# Mutating a minibinder against a DUF1249 protein

A lone tryptophan, set where a glycine-containing loop turned into a helix, was the most distinctive residue of this binding site. It belonged to the target, a DUF1249 domain-containing protein from Gammaproteobacteria.

Target sequence: MDLANPKTLLRLGRPESFSGLMNLVDENYQRFQRLAPDYPLPFDTAVSRSESDFDLYLTVLERCRYTTTVHLTYRFSAGENTWRADPDVTLRLYHDAGVAEVVDSCRSRCDFLQDIDPQVGGWLQRQHARNLMVYKWLGYLLQHGHGFAMAARPRT

The starting design was a helical minibinder of 89 residues: MSRKFAEEFYVYVQILLSIVRNAGGEDYDEFISRIMKELKEANRKHDSLREIAEEFLEIVKEVVEEYPDNDDLRKFLKKFKKWLEENED

This is the structural model for those sequences.
């Protein structure tokens, strides 16, 4: 079976607004909860298998009292005993707010310097596009029967 | 409200989160999560971005009270308040 690159299944949206972004991150949290409904997540890593899609890998990168950061990806072979994560999505979940937003990595905590100039445009637009891609991808994953519900745990 | 206003407001939100992350120590996670929750609630309550930004100003005042020794937060409050006044239309 030829491995289709899942990036071709996603379209980047262009129009954005502040309220539109807030709605997207709200919907992404709800879609992620359908994908992984247990809180706190009962595993550090997990794989979801689907009859109609590639294996989906979830890794918990950080657990804090009020937030959780996860990595969600397909994996494709990149040579001997190596793999390529694609799409390579990192989400920060804000449990009290019910928000899931795309972040660059755990290091992204340090990427926003205090001296960012608000007149340098495009920040809202870029974040909207990334969260729109994830919104569509999570919907696709759910449609193809992906999930990380505890019933798939090996001890049962 | 203009696209320029929305883009600049979003950057101010990100600057606040960055200052809190740098100041927050062990409890930055709680504070950032609370800021996101309050911002989401403001977005649901108000039909205009102006009103959302005015509620964000109240959130900033609360953050300044929580970190009274942080000069960056006080400077941020002053700058954001001035920006909000100058962009009222």
């Amino acid at each position: 079976m030829d491995l289709a690159n899942p990036k071709t299944l996603l379209r980047l949206g262009r129009p954005e607004s502040f309220s539109g972004l807030m709605n997207l991150v709200d919907e992404n949290y709800q879609r992620f909860q359908r994908l992984a409904p247990d809180y706190p997540l009962p595993f550090d890593t997990a794989v979801s298998r689907s009859e109609s899609d590639f294996d989906l890998y979830l890794t918990v990168l950080e657990r804090c009292r009020y937030t959780t950061t996860v990595h969600l990806t397909y994996r494709f072979s990149a040579g001997e005993n190596t793999w390529r994560a694609d799409p390579d999505v990192t989400l920060r979940l804000y449990h009290d707010a019910g928000v899931a937003e795309v972040v660059d990595s755990c290091r992204s905590r340090c990427d926003f310097l205090q001296d960012i100039d608000p007149q340098v445009g495009g920040w809202l637009q870029r974040q909207h596009a990334r969260n729109l891609m994830v919104y569509k991808w999570l919907g696709y994953l759910l449609q193809h029967g992906h999930g990380f519900a505890m019933a798939a745990r090996p001890r049962t | 409200m203009s696209r320029k206003f929305a883009e600049e407001f979003y950057v101010y939100v990100q600057i606040l989160l960055s200052i809190v992350r740098n100041a927050g120590g062990e409890d930055y996670d709680e504070f950032i999560s609370r800021i996101m929750k309050e911002l989401k609630e403001a977005n649901r309550k108000h039909d205009s971005l102006r009103e959302i930004a005015e509620e964000f100003l109240e959130i900033v005042k609360e953050v300044v009270e929580e970190y009274p020794d942080n000069d960056d937060l006080r400077k941020f409050l002053k700058k954001f308040k001035k920006w909000l006044e100058e962009n009222e239309d």

Every structure and verdict here came from computation, and no affinity was measured. Each candidate was built on the current lead, meaning the best design up to that point, and compared with it.

## 1. F9->W

F9, in the binder's first helix, rested against target F18. Swapping it for tryptophan gave a poorer predicted binder, so the starting design stayed. The complex could not be modelled reliably, leaving no new contacts to inspect. The larger indole may have been too bulky for the space beside F18.

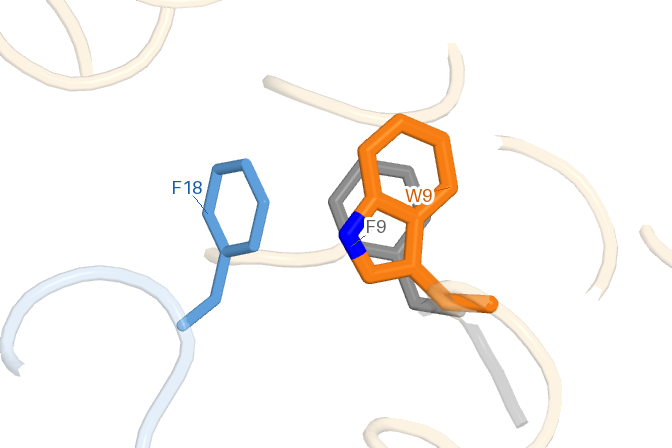
F9->W beside target F18, with the old side chain in gray, the new one in orange and target residues in blue. Each close-up shows one of several predicted models, with close polar atoms joined by dashes; the text follows the consensus of the predictions, so the two can differ.

## 2. I19->T

Binder I19, further along helix 1, touched target Q114. With threonine here, predicted affinity was far higher, and this candidate became the current lead. T19 hydrogen-bonded to Q114, while binder I32 gained contact with target T67. A small hydroxyl-bearing side chain probably suited the glutamine's polar amide better than a hydrocarbon did.

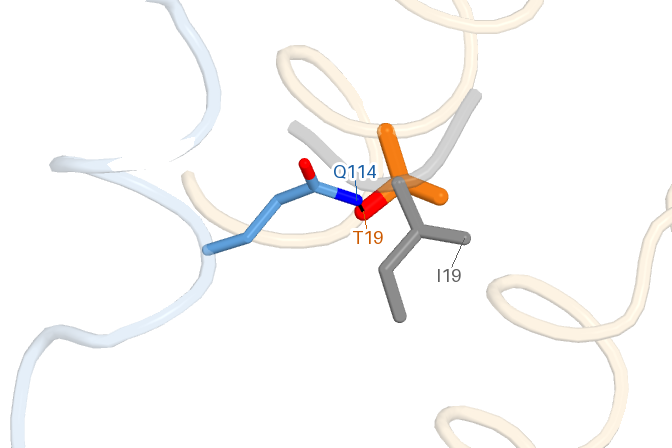
I19->T with target Q114.

## 3. L49->R

From helix 3, binder L49 also reached target F18. Arginine was predicted to be harmful and was dropped. R49 made no lasting contact with the target, suggesting that a long, charged side chain could not replace leucine's nonpolar cover over the ring.

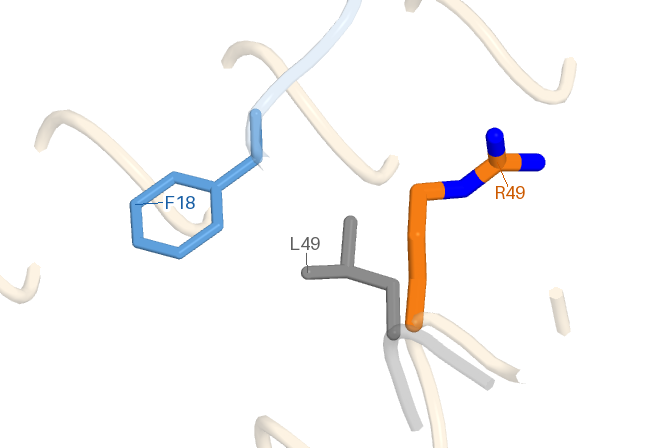
L49->R near target F18.

## 4. Y12->F

Y12 in binder helix 1 lay against P118 in a target loop. Removing its hydroxyl left predicted affinity about the same, and the current lead kept tyrosine. F12 still met the proline, so the ring apparently supplied that contact by itself.

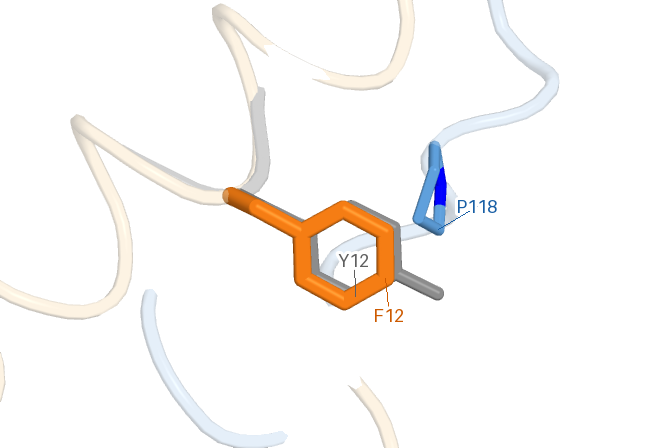
Y12->F next to target P118.

## 5. I15->L and R21->K

Both mutations fell in binder helix 1. I15 grazed target L113, I116 and P118, while R21 formed a salt bridge with target E62 and sat near the similarly charged R92.

The pair was predicted to be harmless, but brought no gain and was not kept. L15 only brushed I116, and K21 lost the salt bridge while staying near R92. Binder E8 also lost contact with target P118 and Q119, as did binder Y12 with P118. The contacts did not explain why these losses cost so little.

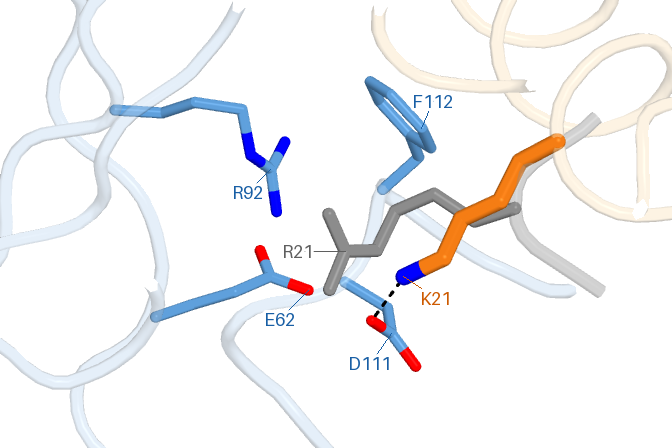
R21->K among target E62, R92, D111 and F112.

## 6. K37->E

Binder K37, in helix 2, leaned on target loop residues D96 and A97. Predicted affinity decreased when its charge was reversed, so lysine stayed. E37 touched the same residues but placed a carboxylate close to that of D96, making repulsion the likely cause.

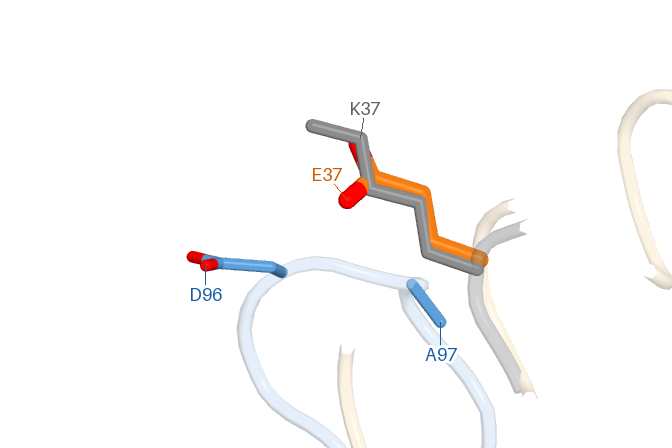
K37->E with target D96 and A97.

## 7. L39->P

L39 in binder helix 2 was another neighbour of target F18. The proline candidate underperformed badly in silico and was discarded. No trustworthy bound arrangement emerged. Proline lacks the backbone NH needed for helical hydrogen bonding, so it probably distorted a helix that carried much of the interface.

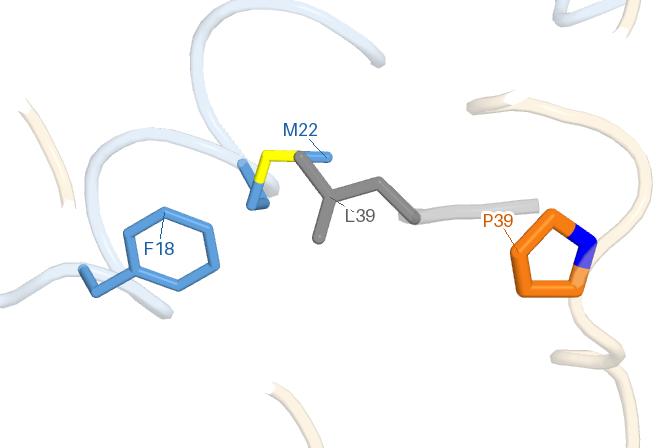
L39->P laid onto the earlier design's pose, with target F18 and M22.

## 8. Y10->H

Y10 in binder helix 1 nestled among target L21, W123, L124 and Q127. Histidine made a poorer predicted binder and was not retained.

H10 kept the other neighbours but lost L21. Elsewhere, binder S33 met target Y94 and binder L39 met target M22, while binder M36 left target A97. The smaller, more polar ring probably filled this largely hydrophobic pocket less well.

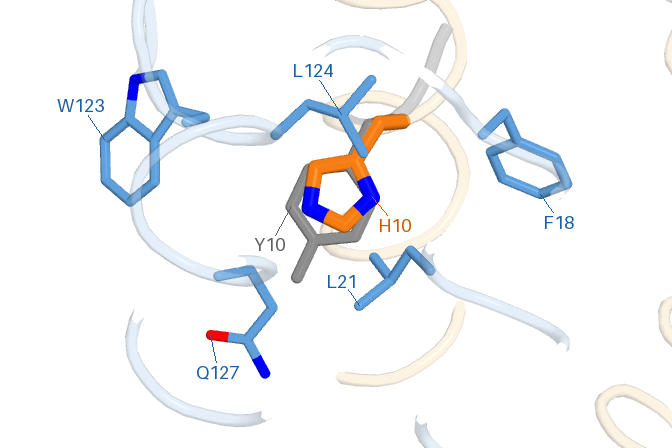
Y10->H among target F18, L21, W123, L124 and Q127.

## 9. E7->N and K40->M

Binder E7, in helix 1, hydrogen-bonded to the target backbone from G122 through Q125 and touched G122 and L124. Binder K40, in helix 2, made a salt bridge with target D26 and a hydrogen bond to the backbone of A97.

Together the mutations outperformed the current lead in silico, and both were carried forward. N7 bonded to the backbone of target V120, G122, W123 and L124 and lay against G121. M40 traded lysine's polar interactions for nonpolar contact with target M22 and V99.

An amide can both donate and accept hydrogen bonds, which may have suited the junction of loop and helix, and methionine may have fitted its hydrophobic neighbours better. Neither was tested alone, so the credit could not be divided.

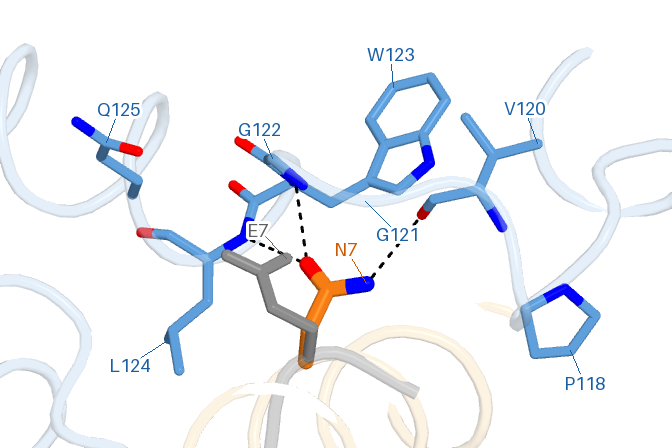
E7->N with target P118, V120, G121, G122, W123, L124 and Q125.

## 10. E8->Y

E8 in binder helix 1 sat against target P118 and Q119. Predicted affinity was far lower with tyrosine, which was rejected.

Y8 contacted I116 and P118. Binder Y12 shifted from P118 to I116, binder V11 lost P118, and binder N7 lost its hydrogen bond to target G122. The bulky ring seemed to have upset the fit of several residues along the target loop.

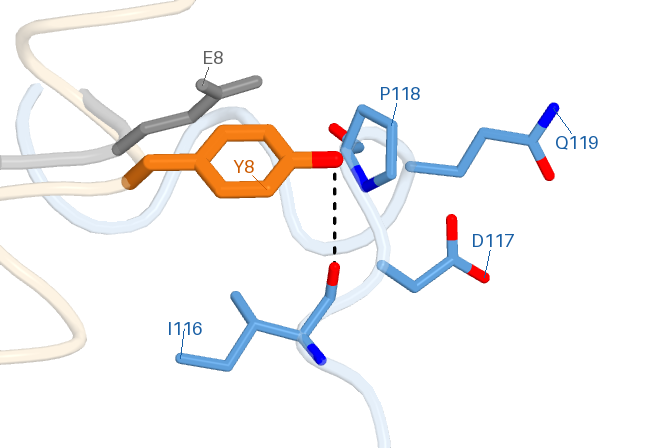
E8->Y beside target I116, D117, P118 and Q119.

## 11. K37->R and L39->K

In binder helix 2, K37 touched target D96 and A97, and L39 touched target F18. This candidate was a far poorer predicted binder, and the current lead stood. The binder could not be placed on the target with confidence. Putting a charge against F18 looked more disruptive than exchanging one basic residue for another, though this candidate could not separate the effects.

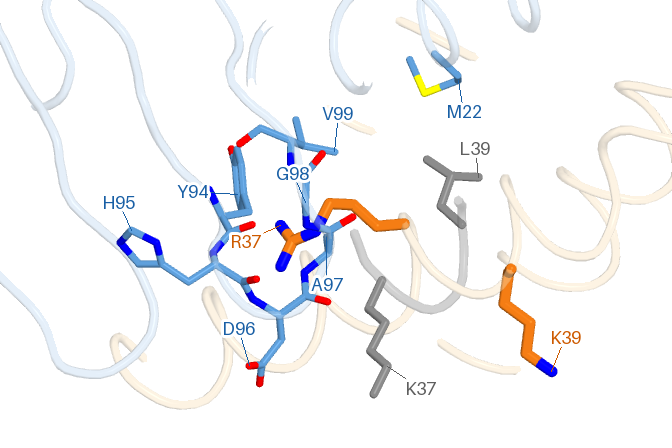
K37->R and L39->K laid onto the earlier design's pose, with target M22 and Y94 through V99.

## 12. S18->D

Binder S18, in helix 1, made only glancing contact with target C110, D111, L113 and Q114. Aspartate was predicted to be helpful and joined the current lead.

D18 merely skimmed target R109, and the hydrogen bond from binder T19 to target Q114 disappeared. Longer-range attraction to the arginine was plausible, but the contacts alone did not account for the gain.

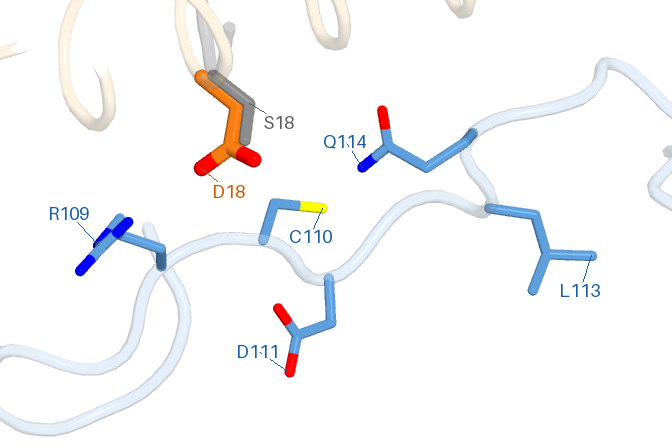
S18->D near target R109, C110, D111, L113 and Q114.

## 13. L39->V

Binder L39, still against target F18, was shortened to valine. Predicted affinity hardly moved, and leucine was retained. V39 preserved the F18 contact. Taken with the proline and lysine candidates, this suggested that the position needed a nonpolar residue and an intact helix more than an exact size.

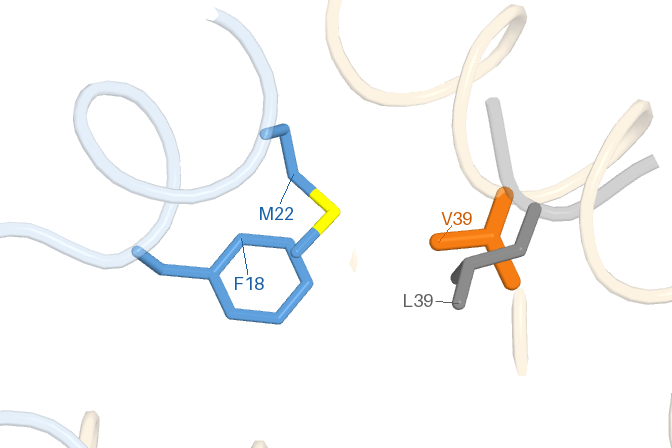
L39->V with target F18 and M22.

## 14. Q14->I

Q14 in binder helix 1 lay alongside target F112. The isoleucine candidate performed about level with the current lead in silico and was set aside. I14 touched target W123 instead, apparently exchanging one aromatic neighbour for another of similar value.

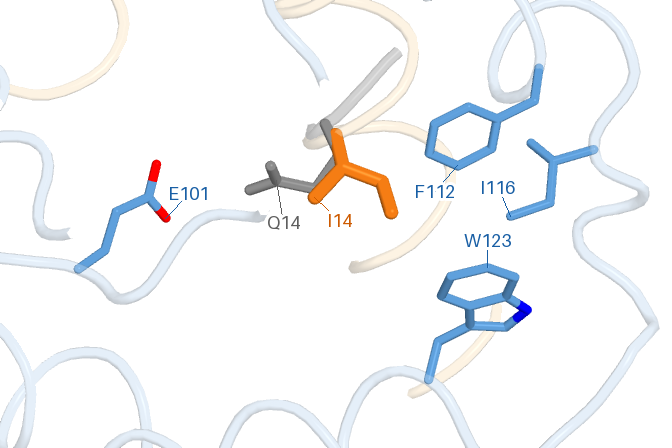
Q14->I among target E101, F112, I116 and W123.

## 15. N22->E

Binder N22, late in helix 1, had no persistent partner on the target. Glutamate was predicted to be neutral and was not adopted. E22 reached target C110, but the salt bridge between binder R21 and target E62 was lost. These changes may have cancelled, or neither may have mattered much.

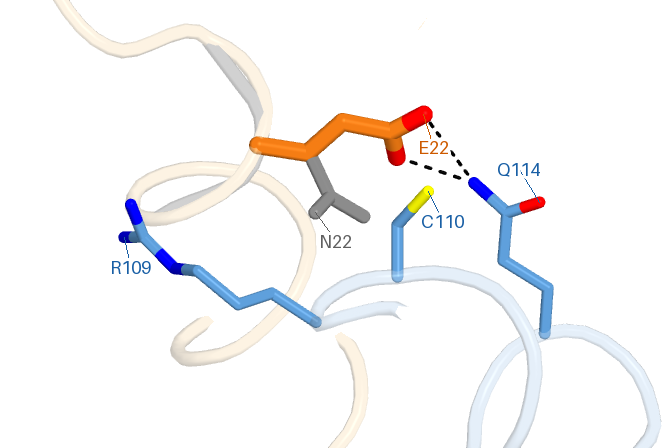
N22->E near target R109, C110 and Q114.

## 16. K37->R

Binder K37, beside target D96 and A97, was now changed to arginine on its own. Predicted affinity was essentially unchanged, so lysine remained. R37 held the same contacts and the positive charge that D96 seemed to favor. This pointed to L39->K as the likely problem in candidate 11, although that candidate also lacked S18->D.

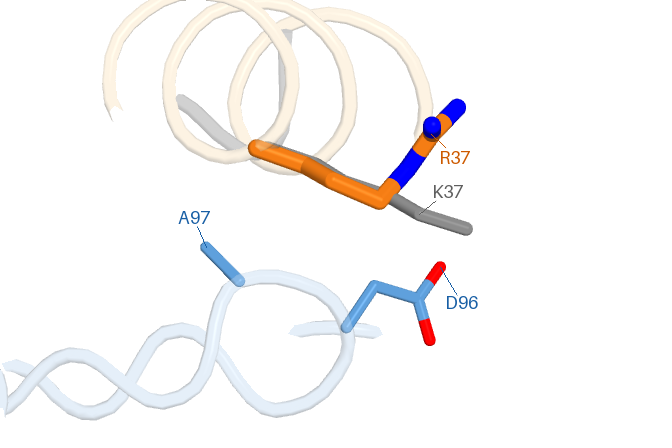
K37->R beside target D96 and A97.

## 17. Q14->I and N22->E

This candidate combined mutations at binder Q14, which touched target F112, and binder N22, which had no regular contact. It was neither a better nor a poorer predicted binder, and was not kept. I14 now met target I116, while E22 found no stable partner. Their contacts differed from those of the single mutations, hinting that neither side chain had a strongly preferred placement.

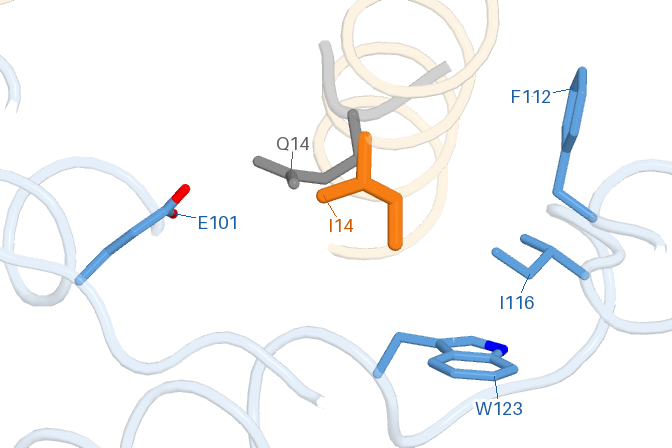
Q14->I in the paired candidate, with target E101, F112, I116 and W123.

## 18. Q14->L

Leucine replaced binder Q14, the neighbour of target F112. The mutation was predicted to be harmless, with no advantage, and glutamine stayed. L14 settled against target I116. As with isoleucine, extra hydrophobicity seemed to change the partner without improving the fit.

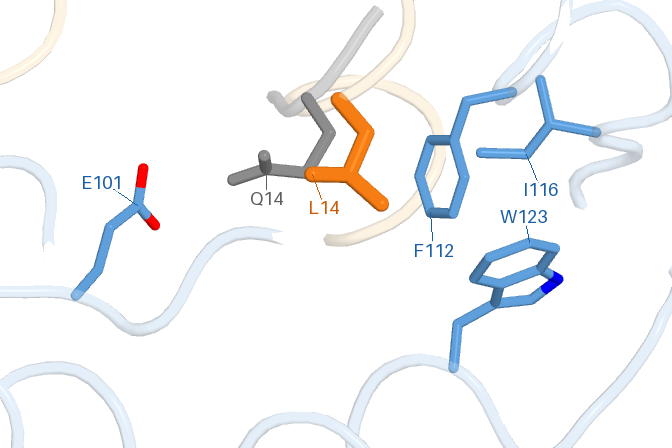
Q14->L among target E101, F112, I116 and W123.

## The final design and what the predictions favored

Candidate 12 was the best overall. It carried E7->N, S18->D, I19->T and K40->M, and was a far better predicted binder than the start, with a confidently modelled interface.

Final sequence: MSRKFANEFYVYVQILLDTVRNAGGEDYDEFISRIMKELMEANRKHDSLREIAEEFLEIVKEVVEEYPDNDDLRKFLKKFKKWLEENED

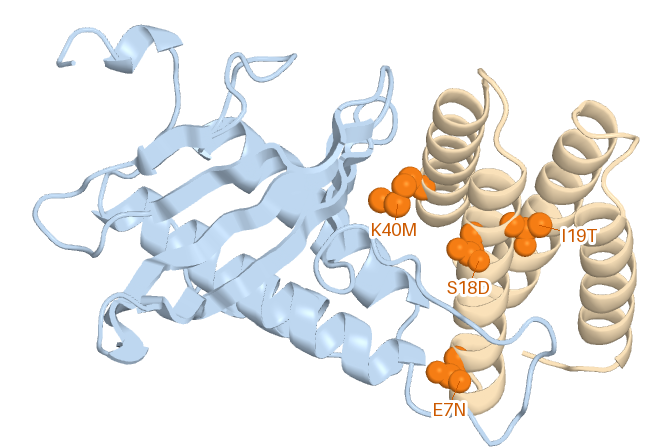
The final complex, with the target in pale blue, the binder in pale orange and side chains that differ from the start as orange spheres.

The predictions favored nonpolar cover for target F18 from binder F9, Y10, L39 and L49, with valine tolerated at 39. Tyrosine was preferred to histidine at binder position 10, where it spanned target L21 and W123. Binder V11 and I15 lined target I116, and binder I32 and M36 lined target Y94. Binder D29 hydrogen-bonded to target R65 through T67, and binder N43 to target S19, though neither was tested.

The gains came from small polar or acidic residues at binder positions 18 and 19, and from a backbone-bonding amide at 7 together with methionine at 40. Position 37 favored a positive charge near target D96, while positions 12, 14, 15, 21 and 22 tolerated the mutations tried.

The predictions argued against larger rings at binder positions 8 and 9, an acid at 37, proline at 39, and charged side chains facing target F18.